# Designing a minibinder for an AraC effector-binding domain

The target is an AraC effector-binding domain-containing protein from a Gammaproteobacteria bacterium.

Target sequence: MHVDIVDFPETLVAALGHHGPEKQTYKTSLKFIQWRKETGVPADKGNTYGIHYADPNKTSPEDFRMDICVSVENEVEENSLGVVNKTIPACRCAVARHTGSREHVTAAEFLVYEWLPDSGEEIGEFPLFFHYVNVGPGVREQDMITDVYLSLK

Starting binder sequence: MKKVTLEEIEKVFDEEFEKIKGPHFHSGFFIGNIDKLEELFDYTNVEDLRKAVRQLIKEYKESKKERRR

The predicted pose of the binder on its target:
Amino acid sequence: MHVDIVDFPETLVAALGHHGPEKQTYKTSLKFIQWRKETGVPADKGNTYGIHYADPNKTSPEDFRMDICVSVENEVEENSLGVVNKTIPACRCAVARHTGSREHVTAAEFLVYEWLPDSGEEIGEFPLFFHYVNVGPGVREQDMITDVYLSLK
Amino acid sequence: MKKVTLEEIEKVFDEEFEKIKGPHFHSGFFIGNIDKLEELFDYTNVEDLRKAVRQLIKEYKESKKERRR
Repeated sequence: MHVDIVDFPETLVAALGHHGPEKQTYKTSLKFIQWRKETGVPADKGNTYGIHYADPNKTSPEDFRMDICVSVENEVEENSLGVVNKTIPACRCAVARHTGSREHVTAAEFLVYEWLPDSGEEIGEFPLFFHYVNVGPGVREQDMITDVYLSLK
Repeated sequence: MKKVTLEEIEKVFDEEFEKIKGPHFHSGFFIGNIDKLEELFDYTNVEDLRKAVRQLIKEYKESKKERRR
């Protein structure tokens, strides 16, 4: 699997956090969709990210945390759904591309457990995050592209 | 006809997902299929909504079978 080192730019996002069992993230996704519909933002506008604050393999279900994010140009207005602004900091990252189903993004395990130990690099402070490159109507599962970003020191 | 509310959609998911046995769903499924989740907001009755949710769950289970080693 090919790995690139890139400088990820500081990126303003609209974010909705999920805290609790991973199987319940549909509730957070549905709220995020409601927010998009209320604000008139199309599903394919901006870049969609997932920020993973904990390794689900090492975390109890109750402690799982992730943010669903979309990049925005403007501040998020006050809303009843809990969507807020966050910033993904400028950071140096290792990036691996995963093609296909997003149910299990194997590029994440590759970066953390196979690539990083042999790379001579150290993991950075910002959590692992995913760029869901193509979302929206008509994207077939086999054509899904997910880029995994591992922040480095 | 009024479109279903967020609360109605959440309730249907709660009911249908609590019935399933099997491995945990990863968050990527719900983000990666956001277009299918968004379509659910266009339904105007709960019975049709429930059928759509069941179909989505069926597609997820079929996707997992294809990846089995």

All structures and binding effects described here are predicted by computer, not measured in a laboratory.

## Round 1

Problem: What happens when the binder takes valine in place of Phe17, histidine in place of Phe41 and isoleucine in place of Tyr60, one mutation per helix?

Solution: The variant scores far below the starting design, which remains the reference, meaning the best design so far. Val17 still meets target Tyr26, but His41 only grazes the target's Leu30, Ile33, Gln34 and Lys37, where Phe41 rests, and Ile60 loses target Glu103. Poorer coverage probably hurts, though no single mutation can be blamed.

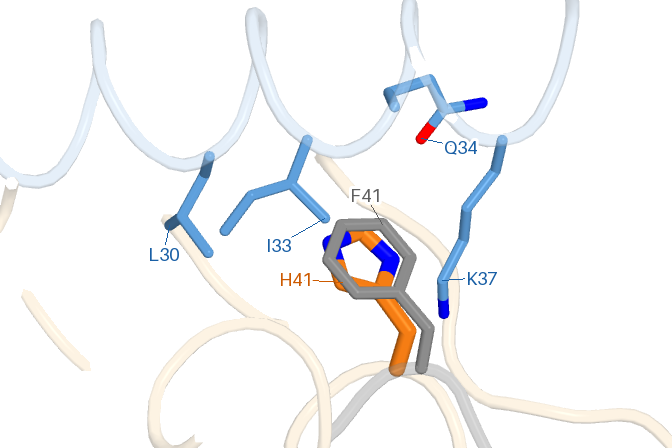
Histidine (orange) in place of Phe41 (gray), with target Leu30, Ile33, Gln34 and Lys37 in blue. Dashes in these pictures mark polar contacts in a single prediction; a bond that most other predictions lack is treated as absent in the text.

## Round 2

Problem: What does glycine in place of Asp35, in the binder's second helix, do?

Solution: It is predicted to improve binding and enters the reference. Asp35 lies against target Gly136, whereas Gly35 forms a backbone-to-backbone hydrogen bond with target Val135. Binder Ile34 also reaches Val135, and binder Glu39 meets target Pro137. In this setting, removing the side chain may let the helix approach the target loop.

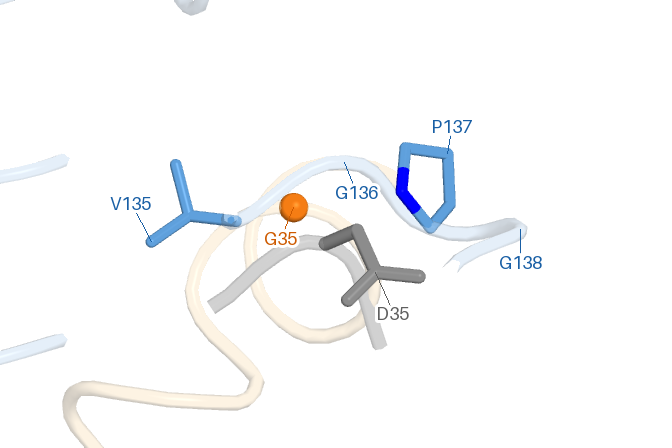
Glycine in place of Asp35, beside target Val135, Gly136 and Pro137.

## Round 3

Problem: How about serine in place of Gly28, early in the same helix?

Solution: This mutation is predicted to boost binding and is carried forward. Gly28 hardly reaches target Arg102, but Ser28 hydrogen-bonds to its backbone and nestles against target Phe130 and Tyr132. Binder Phe29 gains a backbone hydrogen bond to Arg102 as well. A small polar side chain seems to fill spare room while securing the loop.

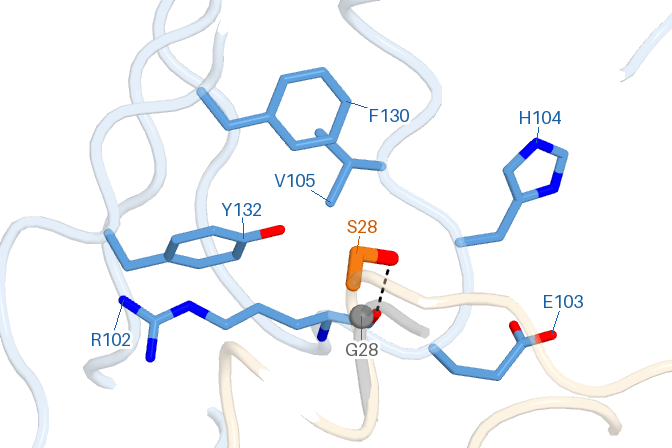
Serine in place of Gly28, among target Arg102, Phe130 and Tyr132.

## Round 4

Problem: What follows from serine in place of Phe30, also in the second helix?

Solution: Binding is predicted to diminish, so Phe30 stays. Ser30 still touches target Thr25 and Tyr26 and adds hydrogen bonds with target Tyr26 and Ser29. However, binder Ser28 loses its bond to target Arg102 and its contact with Phe130. The new polar contacts apparently cannot repay these losses and the missing ring.

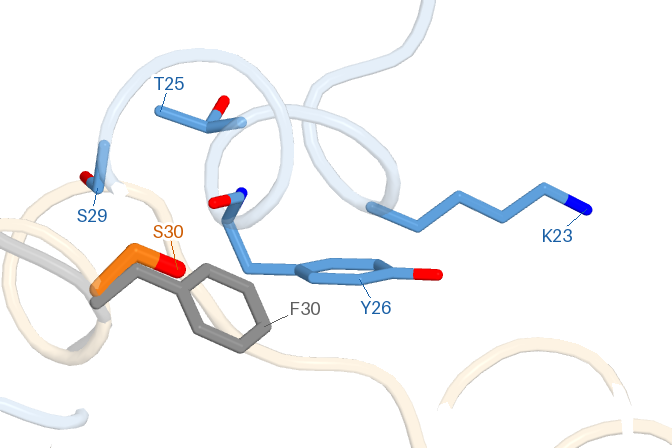
Serine in place of Phe30, near target Thr25, Tyr26 and Ser29.

## Round 5

Problem: How does the binder fare with valine in place of Ile9, in its first helix?

Solution: It scores level with the reference, which keeps Ile9. Both side chains contact target Leu30, suggesting that isoleucine's extra carbon adds little.

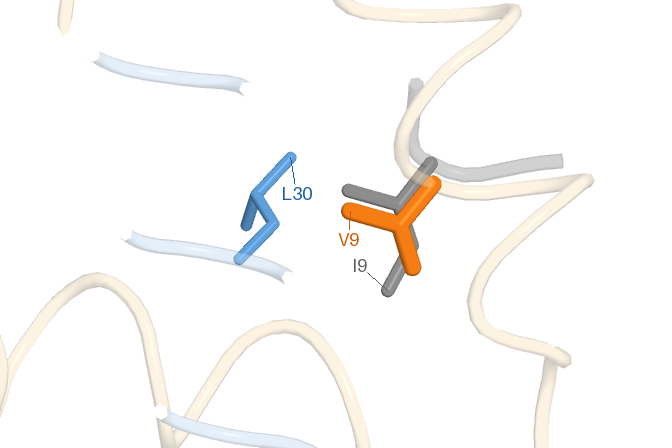
Valine in place of Ile9, beside target Leu30.

## Round 6

Problem: Consider aspartate in place of His26, in a binder loop, with lysine in place of Asn33, in the second helix. What results?

Solution: The pair is predicted to impair binding severely and is dropped. His26 lies against target Glu103 and His104, while Asp26 loses His104 and brings negative charge near target Glu22. Binder Phe29 also loses its bond to target Arg102. Lys33 gains a salt bridge with target Glu141, but repulsion and a disturbed loop plausibly outweigh it, although neither mutation is tested alone.

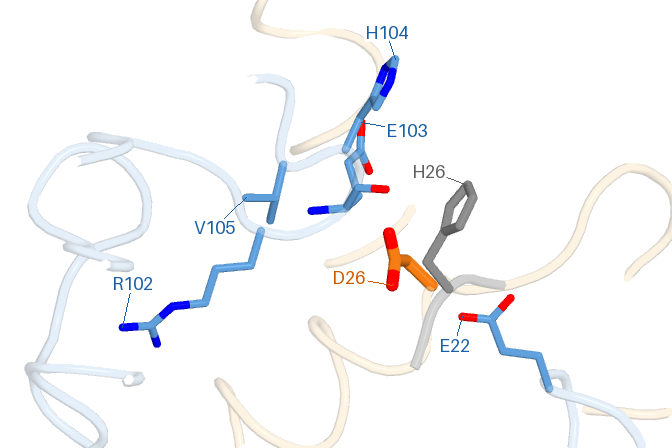
Aspartate in place of His26, near target Glu22, Glu103 and His104.

## Round 7

Problem: What comes of tyrosine in place of Phe25, in that loop, plus arginine in place of Glu66, in the third helix?

Solution: Predicted binding is about the same, and the reference stands. The ring at position 25 trades target Lys23 for His104. Arg66 forms a salt bridge with target Glu141, where Glu66 has no lasting partner, but binder Ser27 and Phe30 lose some packing. Gains and losses may cancel.

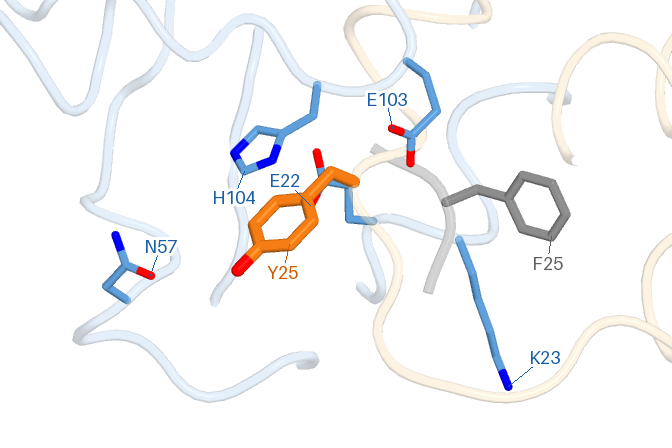
Tyrosine in place of Phe25, with target Lys23 and His104.

## Round 8

Problem: How does the binder respond to arginine in place of Phe25, tryptophan in place of Phe29 and proline in place of Phe41?

Solution: It scores far below the reference, and none is kept. Arg25 leaves target Lys23 for Pro56 and His104. Trp29 hydrogen-bonds to target Glu141 but gives up the backbone bond with Arg102. Pro41 merely brushes target Ile33, and proline also tends to disrupt helices. Any of these could contribute.

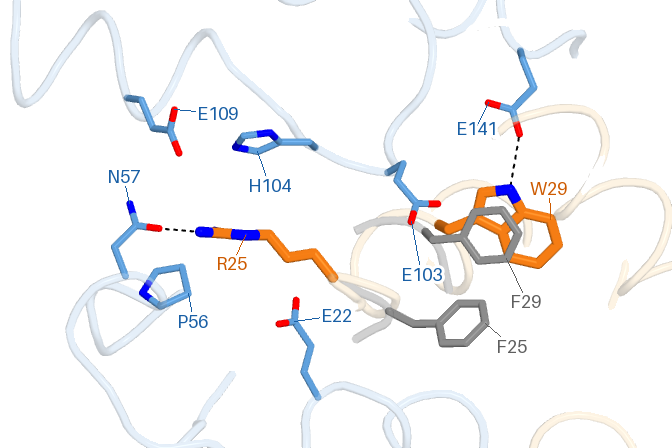
Arginine in place of Phe25 and tryptophan in place of Phe29, with target Pro56, His104 and Glu141.

## Round 9

Problem: What does aspartate in place of Gly35 do, restoring the starting residue?

Solution: The variant scores about the same, so Gly35 stays. Asp35 leans on target Gly136, which glycine only skims in this reference. Neighbouring contacts with target Val135 and Pro137 disappear, while binder Lys64 gains a salt bridge to target Glu103. Glycine's earlier advantage therefore seems to depend on the rest of the binder.

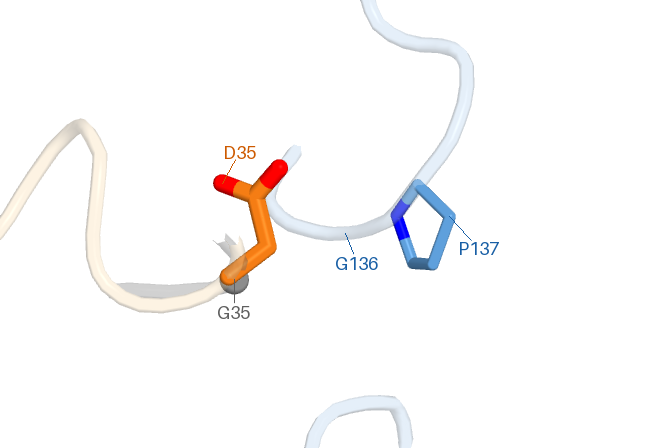
Aspartate in place of Gly35, beside target Gly136 and Pro137.

## Round 10

Problem: And glutamine in place of Glu38, in the second helix?

Solution: Predicted binding holds steady, and Glu38 remains. Both residues lie against target Ile33, a contact that probably depends on their similar carbon chains more than on charge.

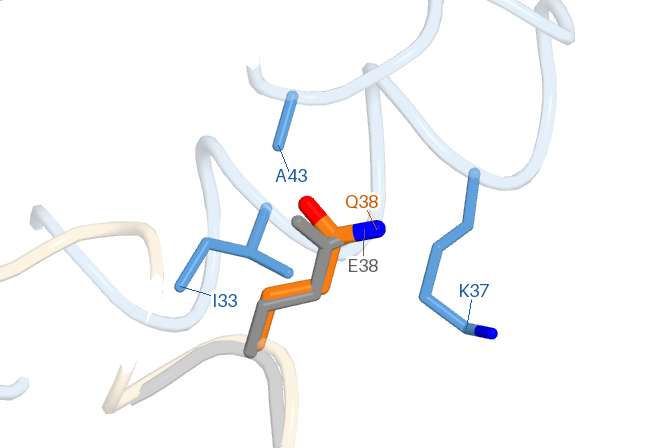
Glutamine in place of Glu38, near target Ile33 and Lys37.

## Round 11

Problem: What happens with valine in place of Ile31 and methionine in place of Glu39, both in the second helix?

Solution: Together they are predicted to improve binding, giving a new reference. Val31 keeps the target's Met66, Ile68 and Tyr132 as partners, and Met39 keeps Pro137. Binder Phe30 adds contacts with target Lys23 and Ser29, and binder Lys64 pairs with target Glu103. Valine may let the helix settle, and methionine may suit the nonpolar proline ring, but the credit cannot be divided.

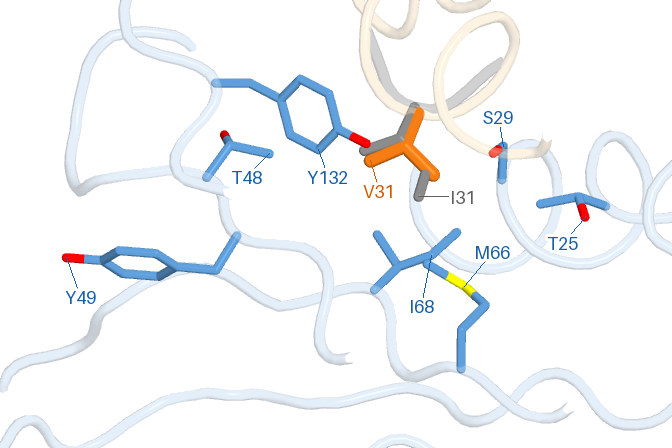
Valine in place of Ile31, among target Met66, Ile68 and Tyr132.

## Round 12

Problem: Take tryptophan in place of Leu6 and aspartate in place of Glu10 in the first helix, with phenylalanine in place of Ile34 in the second. What is the effect?

Solution: The trio is predicted to diminish binding sharply and is discarded. Trp6 loses target Leu30, as does binder Phe13, while Asp10 forms a salt bridge with target Lys27. Phe34 leaves target Val135 and reaches Ser29, Phe32, Thr48 and Ile68. Despite these new contacts, the bulky rings may unseat the helices.

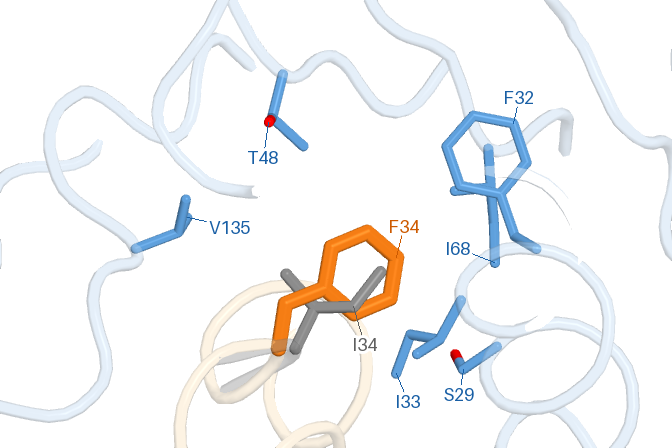
Phenylalanine in place of Ile34, among target Phe32, Ile33, Ile68 and Val135.

## Round 13

Problem: How does tyrosine in place of Lys64, in the third helix, compare?

Solution: It scores on a par with the reference and is not adopted. Lysine's salt bridge with target Glu103 gives way to a glancing touch, so that charge pair appears dispensable.

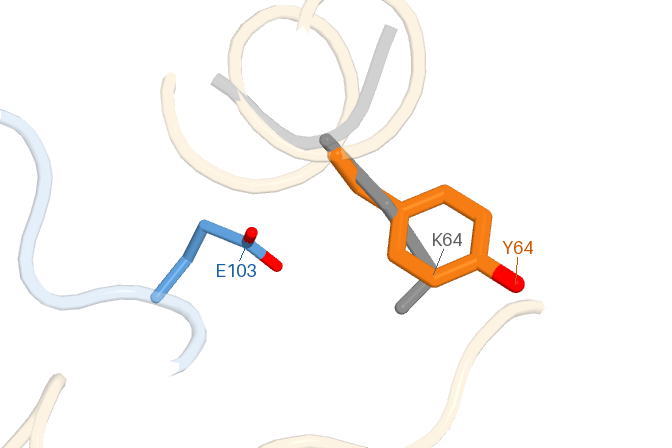
Tyrosine in place of Lys64, beside target Glu103.

## Round 14

Problem: What about methionine in place of Phe13, in the first helix?

Solution: Predicted binding is essentially unchanged, and Phe13 stays. Methionine covers the same target residues, Tyr26 and Leu30, suggesting that a flexible hydrophobic chain can stand in for the ring.

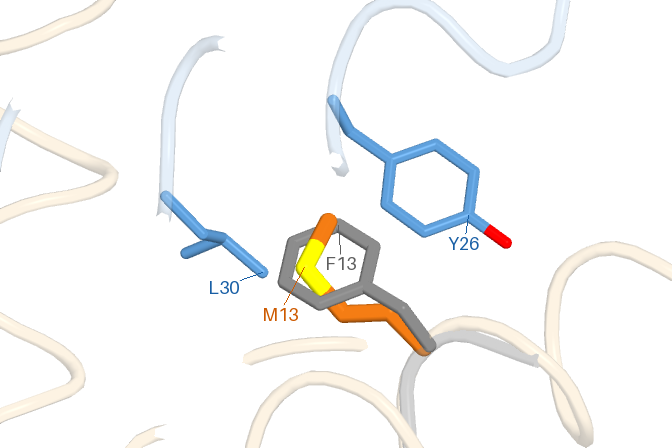
Methionine in place of Phe13, with target Tyr26 and Leu30.

## Round 15

Problem: What if tyrosine in place of Phe25 is combined with arginine in place of Lys64?

Solution: The combination is predicted to impair binding and is set aside. Arg64 preserves the salt bridge with target Glu103, but Tyr25 leaves target Lys23 and scarcely reaches Glu22. Binder His26 loses target His104, and binder Ser28 loses target Phe130. A shifted loop could be responsible, yet Tyr25 belongs to a neutral pair in round 7, so the cause is uncertain.

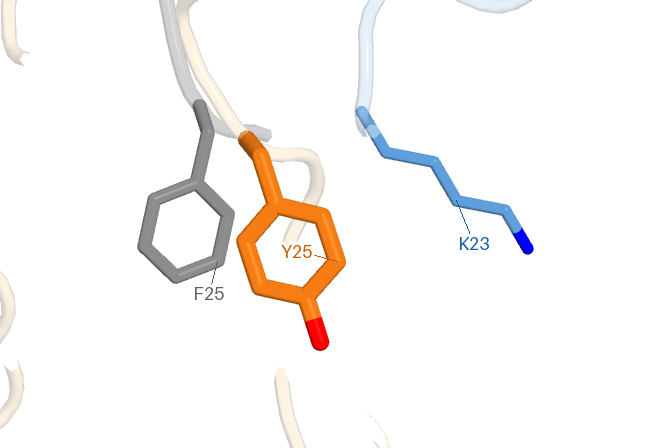
Tyrosine in place of Phe25, with target Lys23.

## Round 16

Problem: What results from methionine in place of Phe17, in the first helix, with leucine in place of Ser63 and tyrosine in place of Lys64, in the third?

Solution: This design scores above the reference and replaces it. Met17 stays against target Lys23 and Tyr26. Leu63 gives up serine's hydrogen bond to target Glu141 and lies along Ser101 and Glu103, while binder Lys36 pairs with Glu141. Tyr64 again forfeits the salt bridge to Glu103. Since that mutation is neutral alone, the gain probably involves one or both of the others, perhaps through better packing.

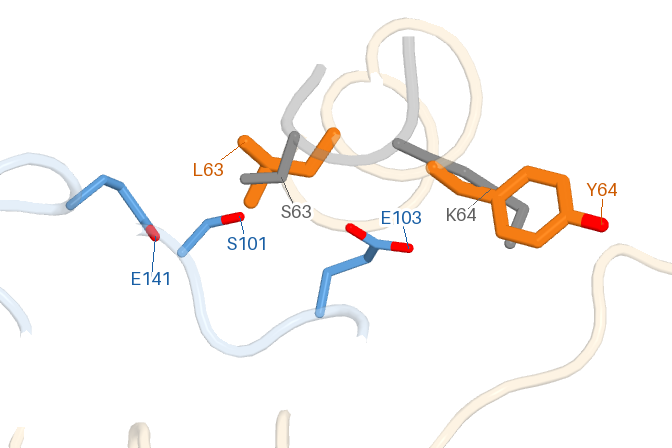
Leucine in place of Ser63 and tyrosine in place of Lys64, with target Ser101, Glu103 and Glu141.

## Round 17

Problem: How does the binder fare with aspartate in place of Gly22 in the loop, glutamate in place of Asp42 in the second helix and glutamine in place of Lys58 in the third?

Solution: It scores below the reference, which stands. None of these positions holds the target steadily before or after, though Glu42 brushes target Lys37, so their own contacts do not explain the result. Binder Phe25 and His26 lose their packing, hinting at an indirect change in loop shape.

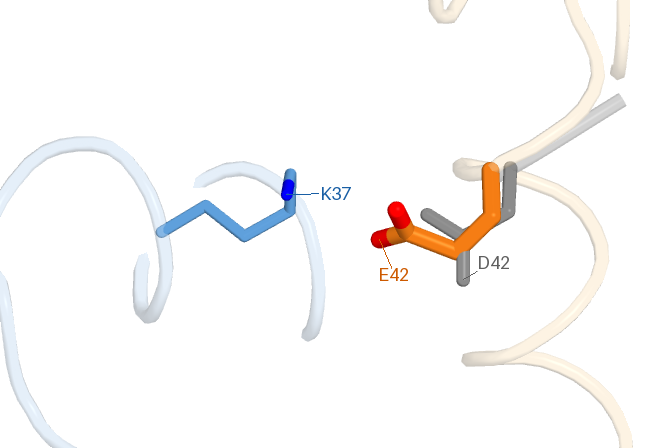
Glutamate in place of Asp42, near target Lys37.

## Round 18

Problem: What does leucine in place of Ile34, in the second helix, do?

Solution: The two designs score about alike, and Ile34 is retained. Leucine keeps target Ile33 and exchanges Val135 for Ser29, so the site seems to accept either branching pattern at this size.

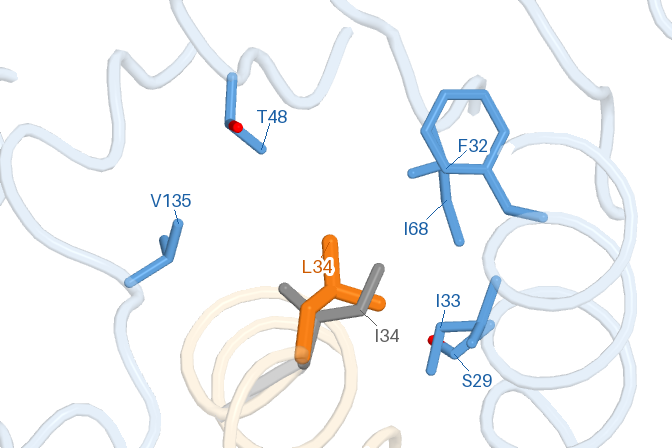
Leucine in place of Ile34, among target Ser29, Ile33 and Val135.

## Round 19

Problem: And leucine in place of Met39, further along that helix?

Solution: Predicted binding stays much the same, so Met39 remains. Both rest against target Pro137, which appears to accommodate either nonpolar chain.

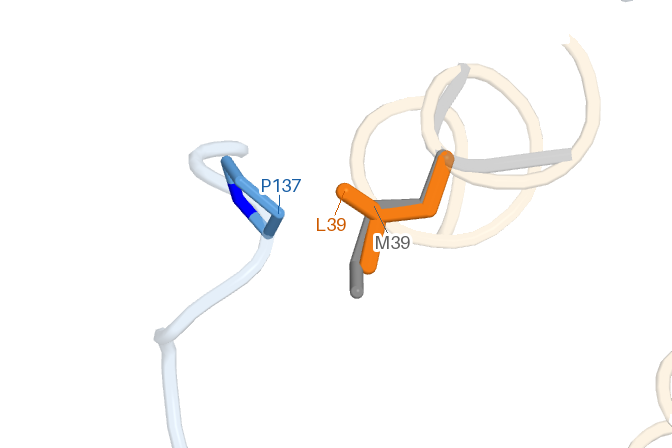
Leucine in place of Met39, beside target Pro137.

## What the target wants

The best design comes from round 16 and scores far above the start. It carries Met17, Ser28, Val31, Gly35, Met39, Leu63 and Tyr64.

Final binder sequence: MKKVTLEEIEKVFDEEMEKIKGPHFHSSFFVGNIGKLEMLFDYTNVEDLRKAVRQLIKEYKELYKERRR

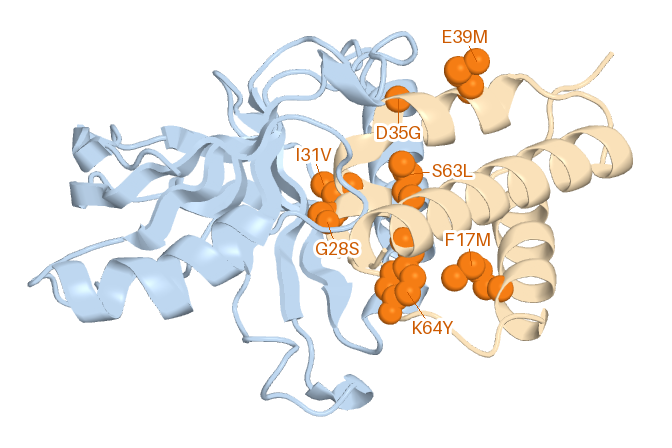
The final complex, with the target pale blue, the binder pale orange and side chains that differ from the start as orange spheres.

The predictions favor hydrophobic cover for the target helix bearing Tyr26, Leu30 and Ile33, supplied by binder positions 6, 9, 13, 17, 30, 34 and 41. Conservative nonpolar swaps are tolerated at 9, 13 and 34, while phenylalanine remains the best-supported choice at 30 and 41. A branched aliphatic residue at 31 suits target Met66, Ile68 and Tyr132.

Along the target's loops, they favor serine at binder position 28, which joins the backbone of Phe29 in bonding to target Arg102, while binder His26 and Ser27 meet target His104 and Glu22, respectively. Glycine at 35 helps in one setting. Nonpolar residues at 39 and 63 appear in improved designs, though only alongside other mutations.

The predictions argue against serine at 30 and, on the evidence of combined mutations, against negative charge at 26, histidine or proline at 41, and large rings at 6 and 34. They favor preserving close packing and the bonds to the target's Arg102 backbone over adding salt bridges.